# Side-chain swaps in a nanobody designed against a maleylpyruvate isomerase domain protein

The target was a mycothiol-dependent maleylpyruvate isomerase metal-binding domain-containing protein from an Acidimicrobiales bacterium, and the binder was a nanobody (VHH).

Target sequence: MAEGTTDDRAATAIAAYGEMRAALIADLAATDDDVAAATIVPACPDWTVTGTVAHLAGVCIDIVEGNLDGVGTAPWADGHVARHAPLGLAALLERWAETAPVIDSLGAAIPAAPAMQLCFDGTTHAHDVRGALDLPGDRDGAGVLVGLDFLALGLDRLVRTRDLPPLALDSPTWHHRTGESTDGGARVEASTFELFRGFGGRRSLDQLRALTWTGDPEPYLGFFDGSPLTPPTEAIEE

Starting nanobody: EVQLVESGGGVVQPGGSLRLSCVASRINYKLYMVAWYRQTPGNQRDWLATILLNGTTSYADSVKGRFTVSRDNAKNTVYLQMNSLRPEDTALYYCRDILNQYWGQGTLVTVSS

A model of the two together, with the target as the first chain:
């Protein structure tokens, strides 16, 4: 059963995505279409819950159909909302689930970084929806851990390209050190979920500064410079 | 530098069958995720089916039950079996390597009595 698993990180990310999808679909089963269409997502205030799920389903539909021009850009994501949100939440969940056989097979077909990016995007927006509907859950799931591994790639790049001292990140279930693990840098400590949401652009910079730091956080907040991960100006409570 | 090549198009009567093939121009190039599309004059290309290296498939509703995508990995070839053909299936048929965004040149299928 190990055919095509020489890069386990891609397979792990794809499996985590599938777990996140199944959990969110189950938890949204009782949500009325009208409620979803009327509920603004605080973390993405241009979108309703329905619009956010339209983006989740639209990513997967585009992958299945080969519509990958502009992947990862705001116009591409807004296109999902425009094309799919009129279906309503229940139909969108069905469309999303229908993509699963192809999506679940991607672990043998794509490199680790795109697979982790898919999982990060999906898990981030799943928690945006859960926060908007006050349906907490799945905060310790594999999707959060894979999402943190994806964010860690960006943090490694920040430290290297800006020649910063090392950054250590610690939670009860997830740890990362940028670079070669030398002393003289900074350390941030928080719950696994707060590290994920914080470095995922879902906490204000003041919330990030208020985490438990050893050393100066400010150089590492440059992580968001020029990034689509844009911290909100107002604190987000979840 | 990589080209996809479709073949197998032709003229067939309604109710007939055709099998299209898609190969890459380089023998060491692996086709991880391939889709078939068709295009009529003046219209966008319509997605028909996708197949992955492990054999997983997905189909557009318009062709489910009539078209089958398959692959022979030893020959690095993807096939589209088209059965119960109708005049509205007349089109130029393309394959595409989705992950690397390479298109084929197209092969013409004409369904007419």
């Amino acid at each position: 059963m190990a055919e095509g698993t020489t890069d386990d990180r891609a397979a792990t990310a794809i499996a985590a995505y599938g777990e996140m999808r199944a959990a969110l679909i189950a938890d949204l089963a009782a949500t009325d279409d009208d409620v979803a269409a009327a509920t603004i997502v605080p973390a993405c205030p241009d979108w309703t819950v329905t619009g956010t799920v339209a983006h989740l389903a639209g990513v997967c539909i585009d992958i299945v159909e080969g519509n990958l021009d502009g992947v990862g850009t705001a116009p591409w994501a807004d296109g999902h909302v425009a094309r799919h949100a009129p279906l309503g939440l229940a139909a969108l969940l069905e469309r999303w689930a229908e993509t699963a056989p192809v999506i679940d097979s991607l672990g043998a077909a794509i490199p680790a970084a795109p697979a982790m990016q898919l999982c990060f995007d999906g898990t981030t927006h799943a928690h945006d929806v859960r926060g908007a509907l006050d349906l907490p859950g799945d905060r310790d799931g594999a999707g959060v851990l894979v999402g943190l591994d994806f964010l860690a790639l960006g943090l490694d790049r920040l430290v290297r390209t800006r020649d910063l001292p090392p950054l250590a990140l610690d939670s009860p279930t997830w740890h990362h050190r940028t670079g070669e693990s030398t002393d003289g840098g900074a350390r941030v400590e928080a719950s696994t979920f707060e590290l994920f949401r914080g470095f995922g652009g879902r906490r204000s910079l003041d919330q990030l500064r208020a985490l438990t730091w050893t050393g100066d956080p400010e150089p590492y907040l440059g992580f968001f410079d020029g990034s689509p991960l844009t911290p909100p100006t107002e604190a987000i409570e979840e | 530098e990589v080209q996809l090549v479709e073949s197998g198009g032709g003229v067939v009567q309604p109710g007939g069958s055709l099998r299209l093939s898609c190969v890459a121009s380089r023998i060491n190039y692996k086709l991880y995720m391939v889709a078939w599309y068709r295009q009529t004059p003046g219209n966008q290309r319509d997605w028909l089916a996708t197949i992955l290296l492990n054999g997983t498939t997905s189909y557009a509703d318009s062709v489910k039950g009539r078209f089958t995508v398959s692959r022979d990995n030893a020959k690095n070839t993807v096939y589209l079996q088209m059965n119960s053909l109708r005049p509205e299936d007349t089109a130029l048929y393309y394959c595409r390597d989705i992950l690397n965004q390479y298109w084929g040149q197209g092969t013409l299928v004409t369904v007419s009595s």

No assay lies behind this document: both the structures and the binding outcomes were computed by a predictive model. Residues are numbered sequentially along each chain, not by an antibody scheme.

The site spanned two stretches of the target. In one, helical Ile63, Val64 and Glu65 led into a loop at Gly66. In the other, a helix presented Pro101, Val102, Ser105, Leu106 and Ala109, followed by Ile110 in a loop.

In the starting model, the nanobody's Tyr37, Thr50 and Arg96 hydrogen-bonded to the backbone of target Glu65, Val64 and Gly66, respectively. Its Trp47 and Ile98 lay against the same stretch, while its Tyr32, Leu52, Asn54, Thr56 and Leu99 met the second, and its Met33 touched both. Each trial made one swap in the best design so far, called the incumbent, and was compared with it.

## 1. Met33 to Phe

Swapping Met33 to Phe in CDR1 made predicted affinity fall sharply. The methionine had rested against target Ile63 and Leu106, whereas the variant could not be placed on the target with confidence. A flexible chain may fit between these aliphatic residues where a rigid ring cannot.

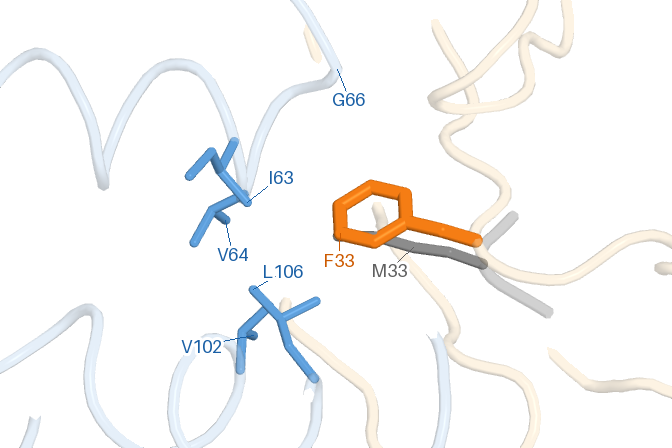
Met33 to Phe beside target Ile63, Val64 and Leu106, with the old side chain in gray, the new one in orange and target residues in blue. These views use one predicted model apiece and draw its polar contacts as dashes; only those that persist from model to model count as bonds in the text.

## 2. Ser58 to Thr

Ser58 to Thr, in CDR2, came out behind in the prediction. Serine only grazed target Val64 and Val102, while threonine packed against Val102. The closer contact brought no benefit, perhaps because a branched side chain was awkward to accommodate here.

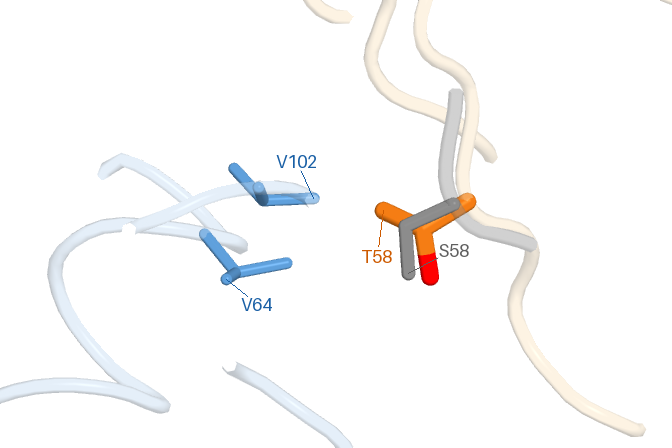
Ser58 to Thr, with target Val64 and Val102.

## 3. Asn54 to Leu

With Asn54 to Leu in CDR2, the nanobody was predicted to bind far worse. Asparagine had formed a hydrogen bond with target Ser105, and no reliable complex emerged for the variant. Leucine is similar in size but nonpolar, and may have been a poor neighbour for the serine hydroxyl.

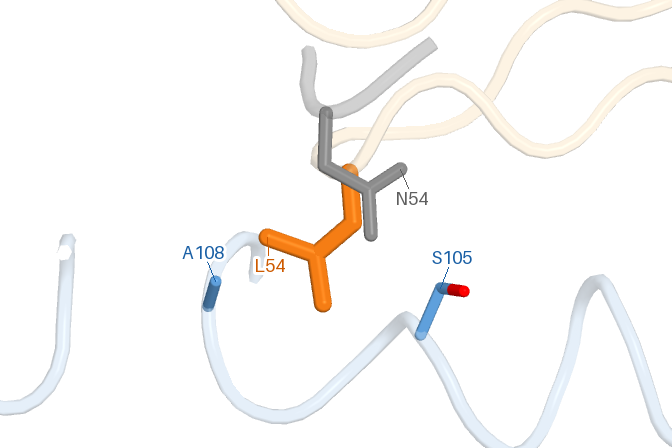
Asn54 to Leu, laid onto the earlier design's pose, with target Ser105 and Ala108.

## 4. Met33 to Trp

Met33 to Trp was expected to reduce affinity greatly. The methionine's contacts with target Ile63 and Leu106 again gave way to an uncertain binding mode. Both aromatic replacements are hydrophobic, which suggested that size and shape limited this position.

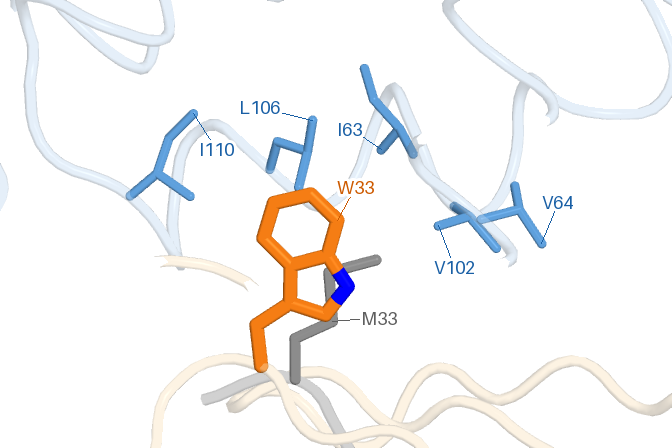
Met33 to Trp among target Ile63, Val64, Val102, Leu106 and Ile110.

## 5. Tyr32 to Ile

Predicted affinity rose with Tyr32 to Ile in CDR1, and this variant became the incumbent. Isoleucine lay against target Ala109 as tyrosine had, while the binder's Leu99 lost its contact with that alanine. A compact aliphatic group may suit the small methyl surface better than a phenol ring, although the contacts alone did not explain the gain.

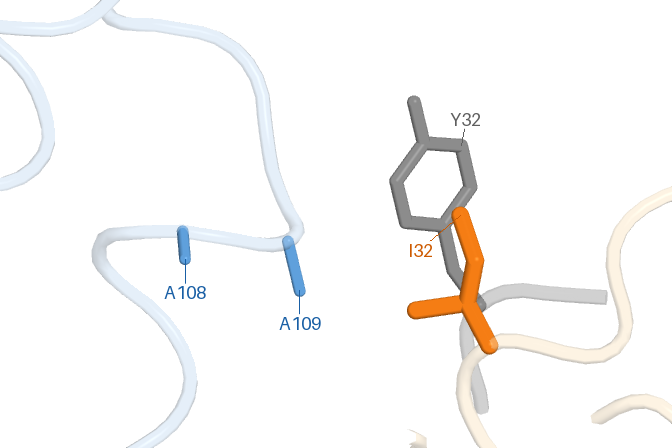
Tyr32 to Ile, with target Ala108 and Ala109.

## 6. Ile98 to Leu

Ile98 to Leu, in CDR3, came out far behind the new incumbent in the prediction. Both isomers packed against target Gly66, and the binder's Met33 even gained a contact with target Leu106, so lost contacts did not account for the drop. Packing on glycine means fitting against the main chain, where the position of a side chain's branch could matter.

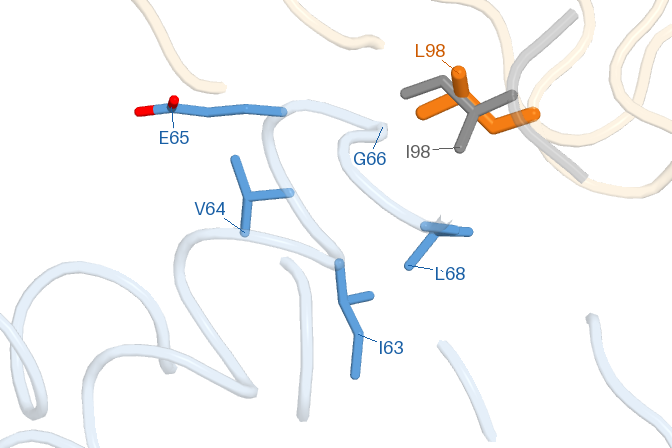
Ile98 to Leu beside target Ile63 through Gly66 and Leu68.

## 7. Ile98 to Phe

Predicted binding was greatly reduced by Ile98 to Phe. Isoleucine had sat against target Gly66, but with phenylalanine the model found no convincing arrangement of the two proteins. The ring was possibly too large to lie against the start of the target loop.

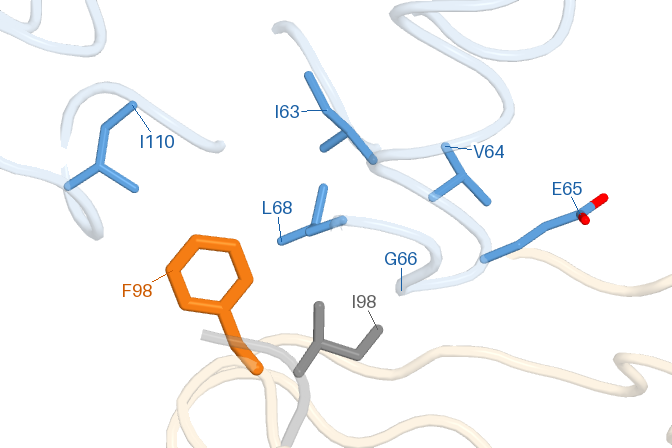
Ile98 to Phe, with target Gly66, Leu68 and Ile110 among the residues drawn.

## 8. Arg96 to Ser

After Arg96 to Ser in CDR3, predicted affinity fell steeply. Arginine had hydrogen-bonded to the backbone of target Gly66, and the variant's placement was unreliable. Serine can also donate a hydrogen bond, but was probably too short to reach this partner.

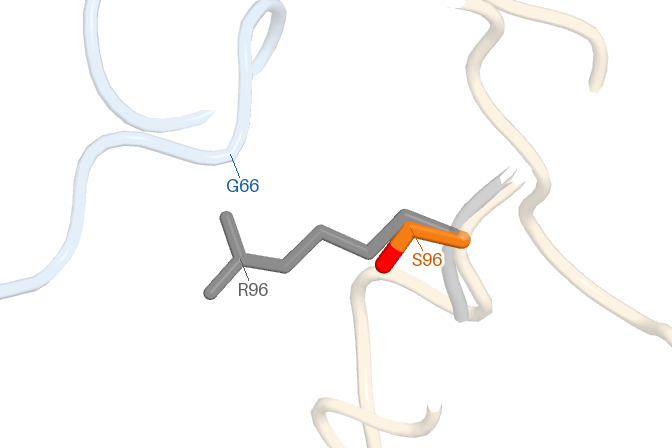
Arg96 to Ser, with target Gly66.

## 9. Ile98 to Tyr

The Ile98 to Tyr variant was predicted to bind much worse. In place of the isoleucine contact with target Gly66, there was no trustworthy interface to inspect. Adding a hydroxyl did not rescue the aromatic ring, consistent with a limit on bulk at this position.

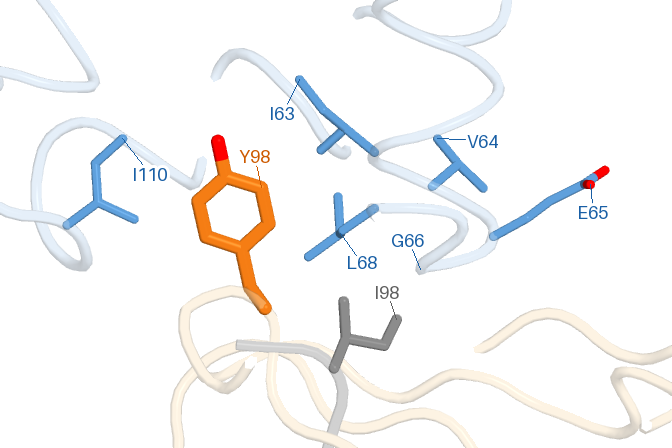
Ile98 to Tyr beside target Ile63 through Gly66, Leu68 and Ile110.

## 10. Arg96 to Glu

Arg96 to Glu was expected to reduce affinity severely. The complex became uncertain without the arginine that had bonded to the backbone of target Gly66. A charged glutamate cannot donate a hydrogen bond to a carbonyl, so this result and the serine one both pointed to a need for a long donor, though positive charge may also have mattered.

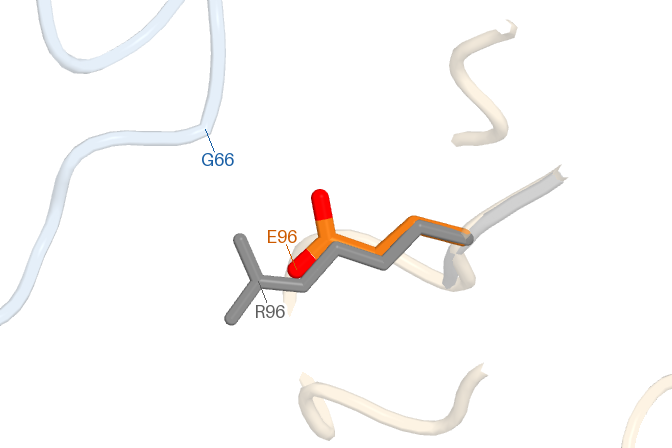
Arg96 to Glu, superposed on the earlier design's pose, with target Gly66.

## 11. Ser58 to Ala

Ser58 to Ala came out ahead in the prediction and joined Ile32 in the incumbent. Like serine, alanine made only glancing contact with target Val64 and Val102, so no new interaction explained the improvement. Taken with the threonine result, it suggested that a small side chain without a hydroxyl sat most comfortably beside the two valines.

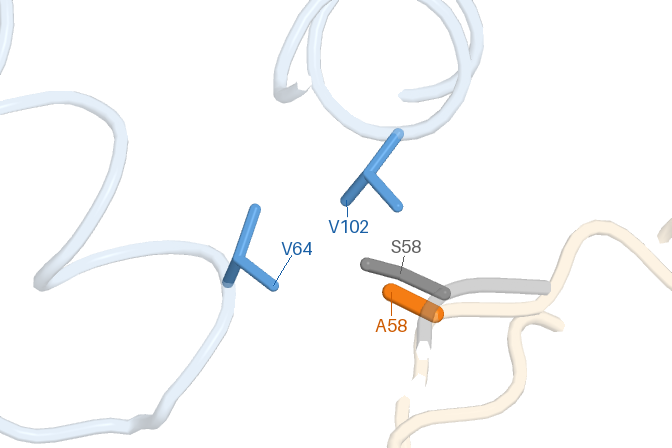
Ser58 to Ala, with target Val64 and Val102.

## 12. Ile98 to Val

Predicted binding was essentially unchanged by Ile98 to Val, and the incumbent kept isoleucine. Valine preserved the contact with target Gly66. It shares isoleucine's branch at the beta carbon, which leucine, phenylalanine and tyrosine lack, so that shape appeared more important than the extra carbon.

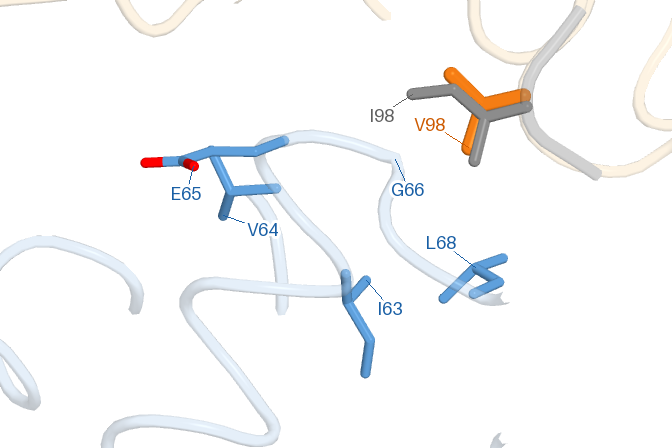
Ile98 to Val beside target Ile63 through Gly66 and Leu68.

## 13. Leu52 to Phe

A large fall in predicted affinity followed Leu52 to Phe in CDR2. Leucine had nestled against target Val102 and Ser105, about one helical turn apart, whereas the variant had no dependable docking position. The larger, flat ring may have crowded this face of the helix.

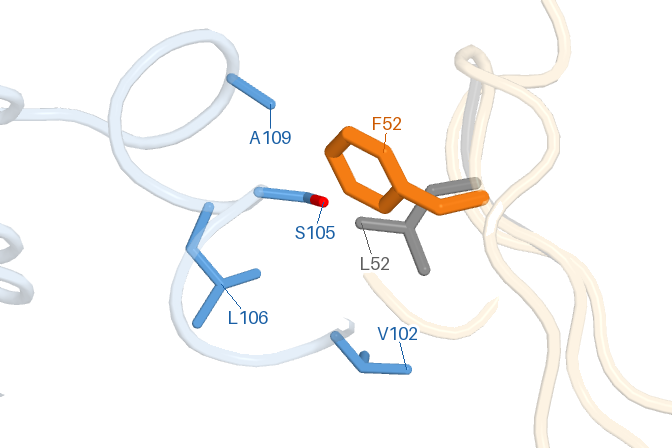
Leu52 to Phe, with target Val102, Ser105, Leu106 and Ala109.

## 14. Asn54 to Ser

Asn54 to Ser was expected to enhance affinity and was carried forward with Ile32 and Ala58. The hydrogen bond to target Ser105 gave way to a marginal contact, so the gain had no obvious source at the interface. That bond was evidently dispensable, and leucine's earlier setback more likely reflected nonpolar bulk at a position suited to a small polar residue.

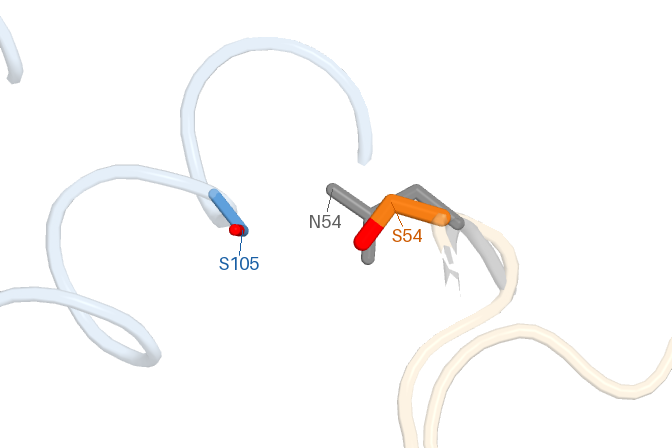
Asn54 to Ser, with target Ser105.

## 15. Thr50 to Leu

The design carrying Thr50 to Leu in CDR2 was predicted to bind far worse. Threonine's hydrogen bond to the backbone of target Val64 was replaced by packing against Val64 and Val102. The binder also gained a contact from Met33 to target Leu106 and a hydrogen bond from Trp47 to the Val64 backbone. These additions did not compensate, which suggested that threonine's hydroxyl, its smaller size or both were important.

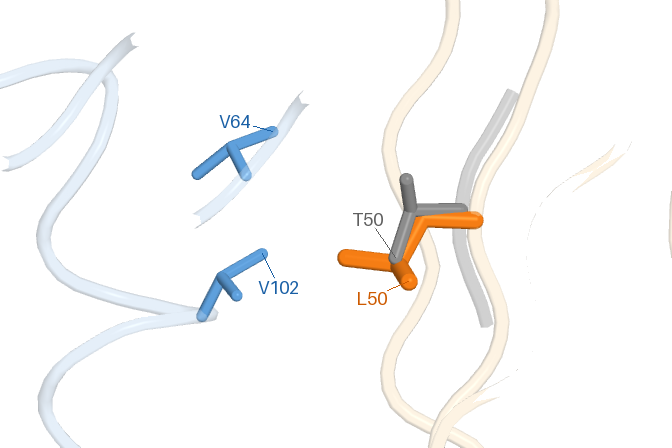
Thr50 to Leu, with target Val64 and Val102.

## 16. Leu52 to Thr

Leu52 to Thr left predicted binding much reduced. Threonine still touched target Val102 and Ser105, but the binder's Ile32 lost its contact with target Ala109, and its Thr56 lost the hydrogen bond to Ser105. With both a larger and a smaller, more polar residue faring badly, leucine seemed to provide the fit that seated its neighbours along the helix.

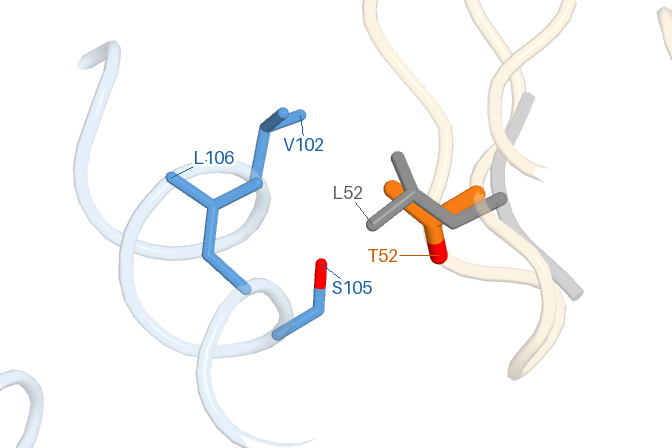
Leu52 to Thr, with target Val102, Ser105 and Leu106.

## The final design

The best design combined Tyr32 to Ile, Ser58 to Ala and Asn54 to Ser. It was predicted to bind far better than the starting nanobody, and its interface was modelled with confidence.

Final nanobody: EVQLVESGGGVVQPGGSLRLSCVASRINYKLIMVAWYRQTPGNQRDWLATILLSGTTAYADSVKGRFTVSRDNAKNTVYLQMNSLRPEDTALYYCRDILNQYWGQGTLVTVSS

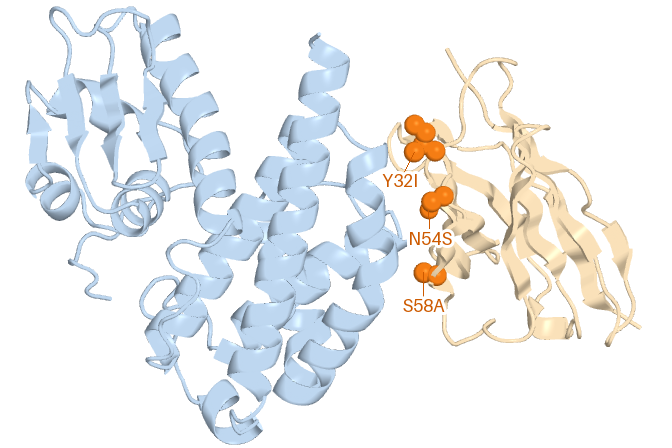
The final complex, with the target in pale blue, the binder in pale orange and the side chains that differ from the start as orange spheres.

## What this target wants from a binder

Along the target's Val64 to Gly66 stretch, the predictions favored keeping the binder's Thr50 and Arg96, a short and a long hydrogen-bonding partner for the backbone, together with a beta-branched Ile or Val at position 98. They also favored flexible Met33 against target Ile63 and aliphatic Leu52 against target Val102 and Ser105. The binder's framework residues Tyr37 and Trp47 and its loop residues Thr56 and Leu99 completed the interface, but were never varied.

The predicted gains all came from smaller side chains at other binder positions: aliphatic Ile at 32, polar Ser at 54 and Ala at 58. The predictions argued against aromatic rings at 33, 52 and 98, leucine at 50, 54 and 98, threonine at 52 and 58, and serine or glutamate at 96. Overall, they favored preserving the close-fitting contacts and trimming the residues around them, and extra contacts alone were no sign of a better design.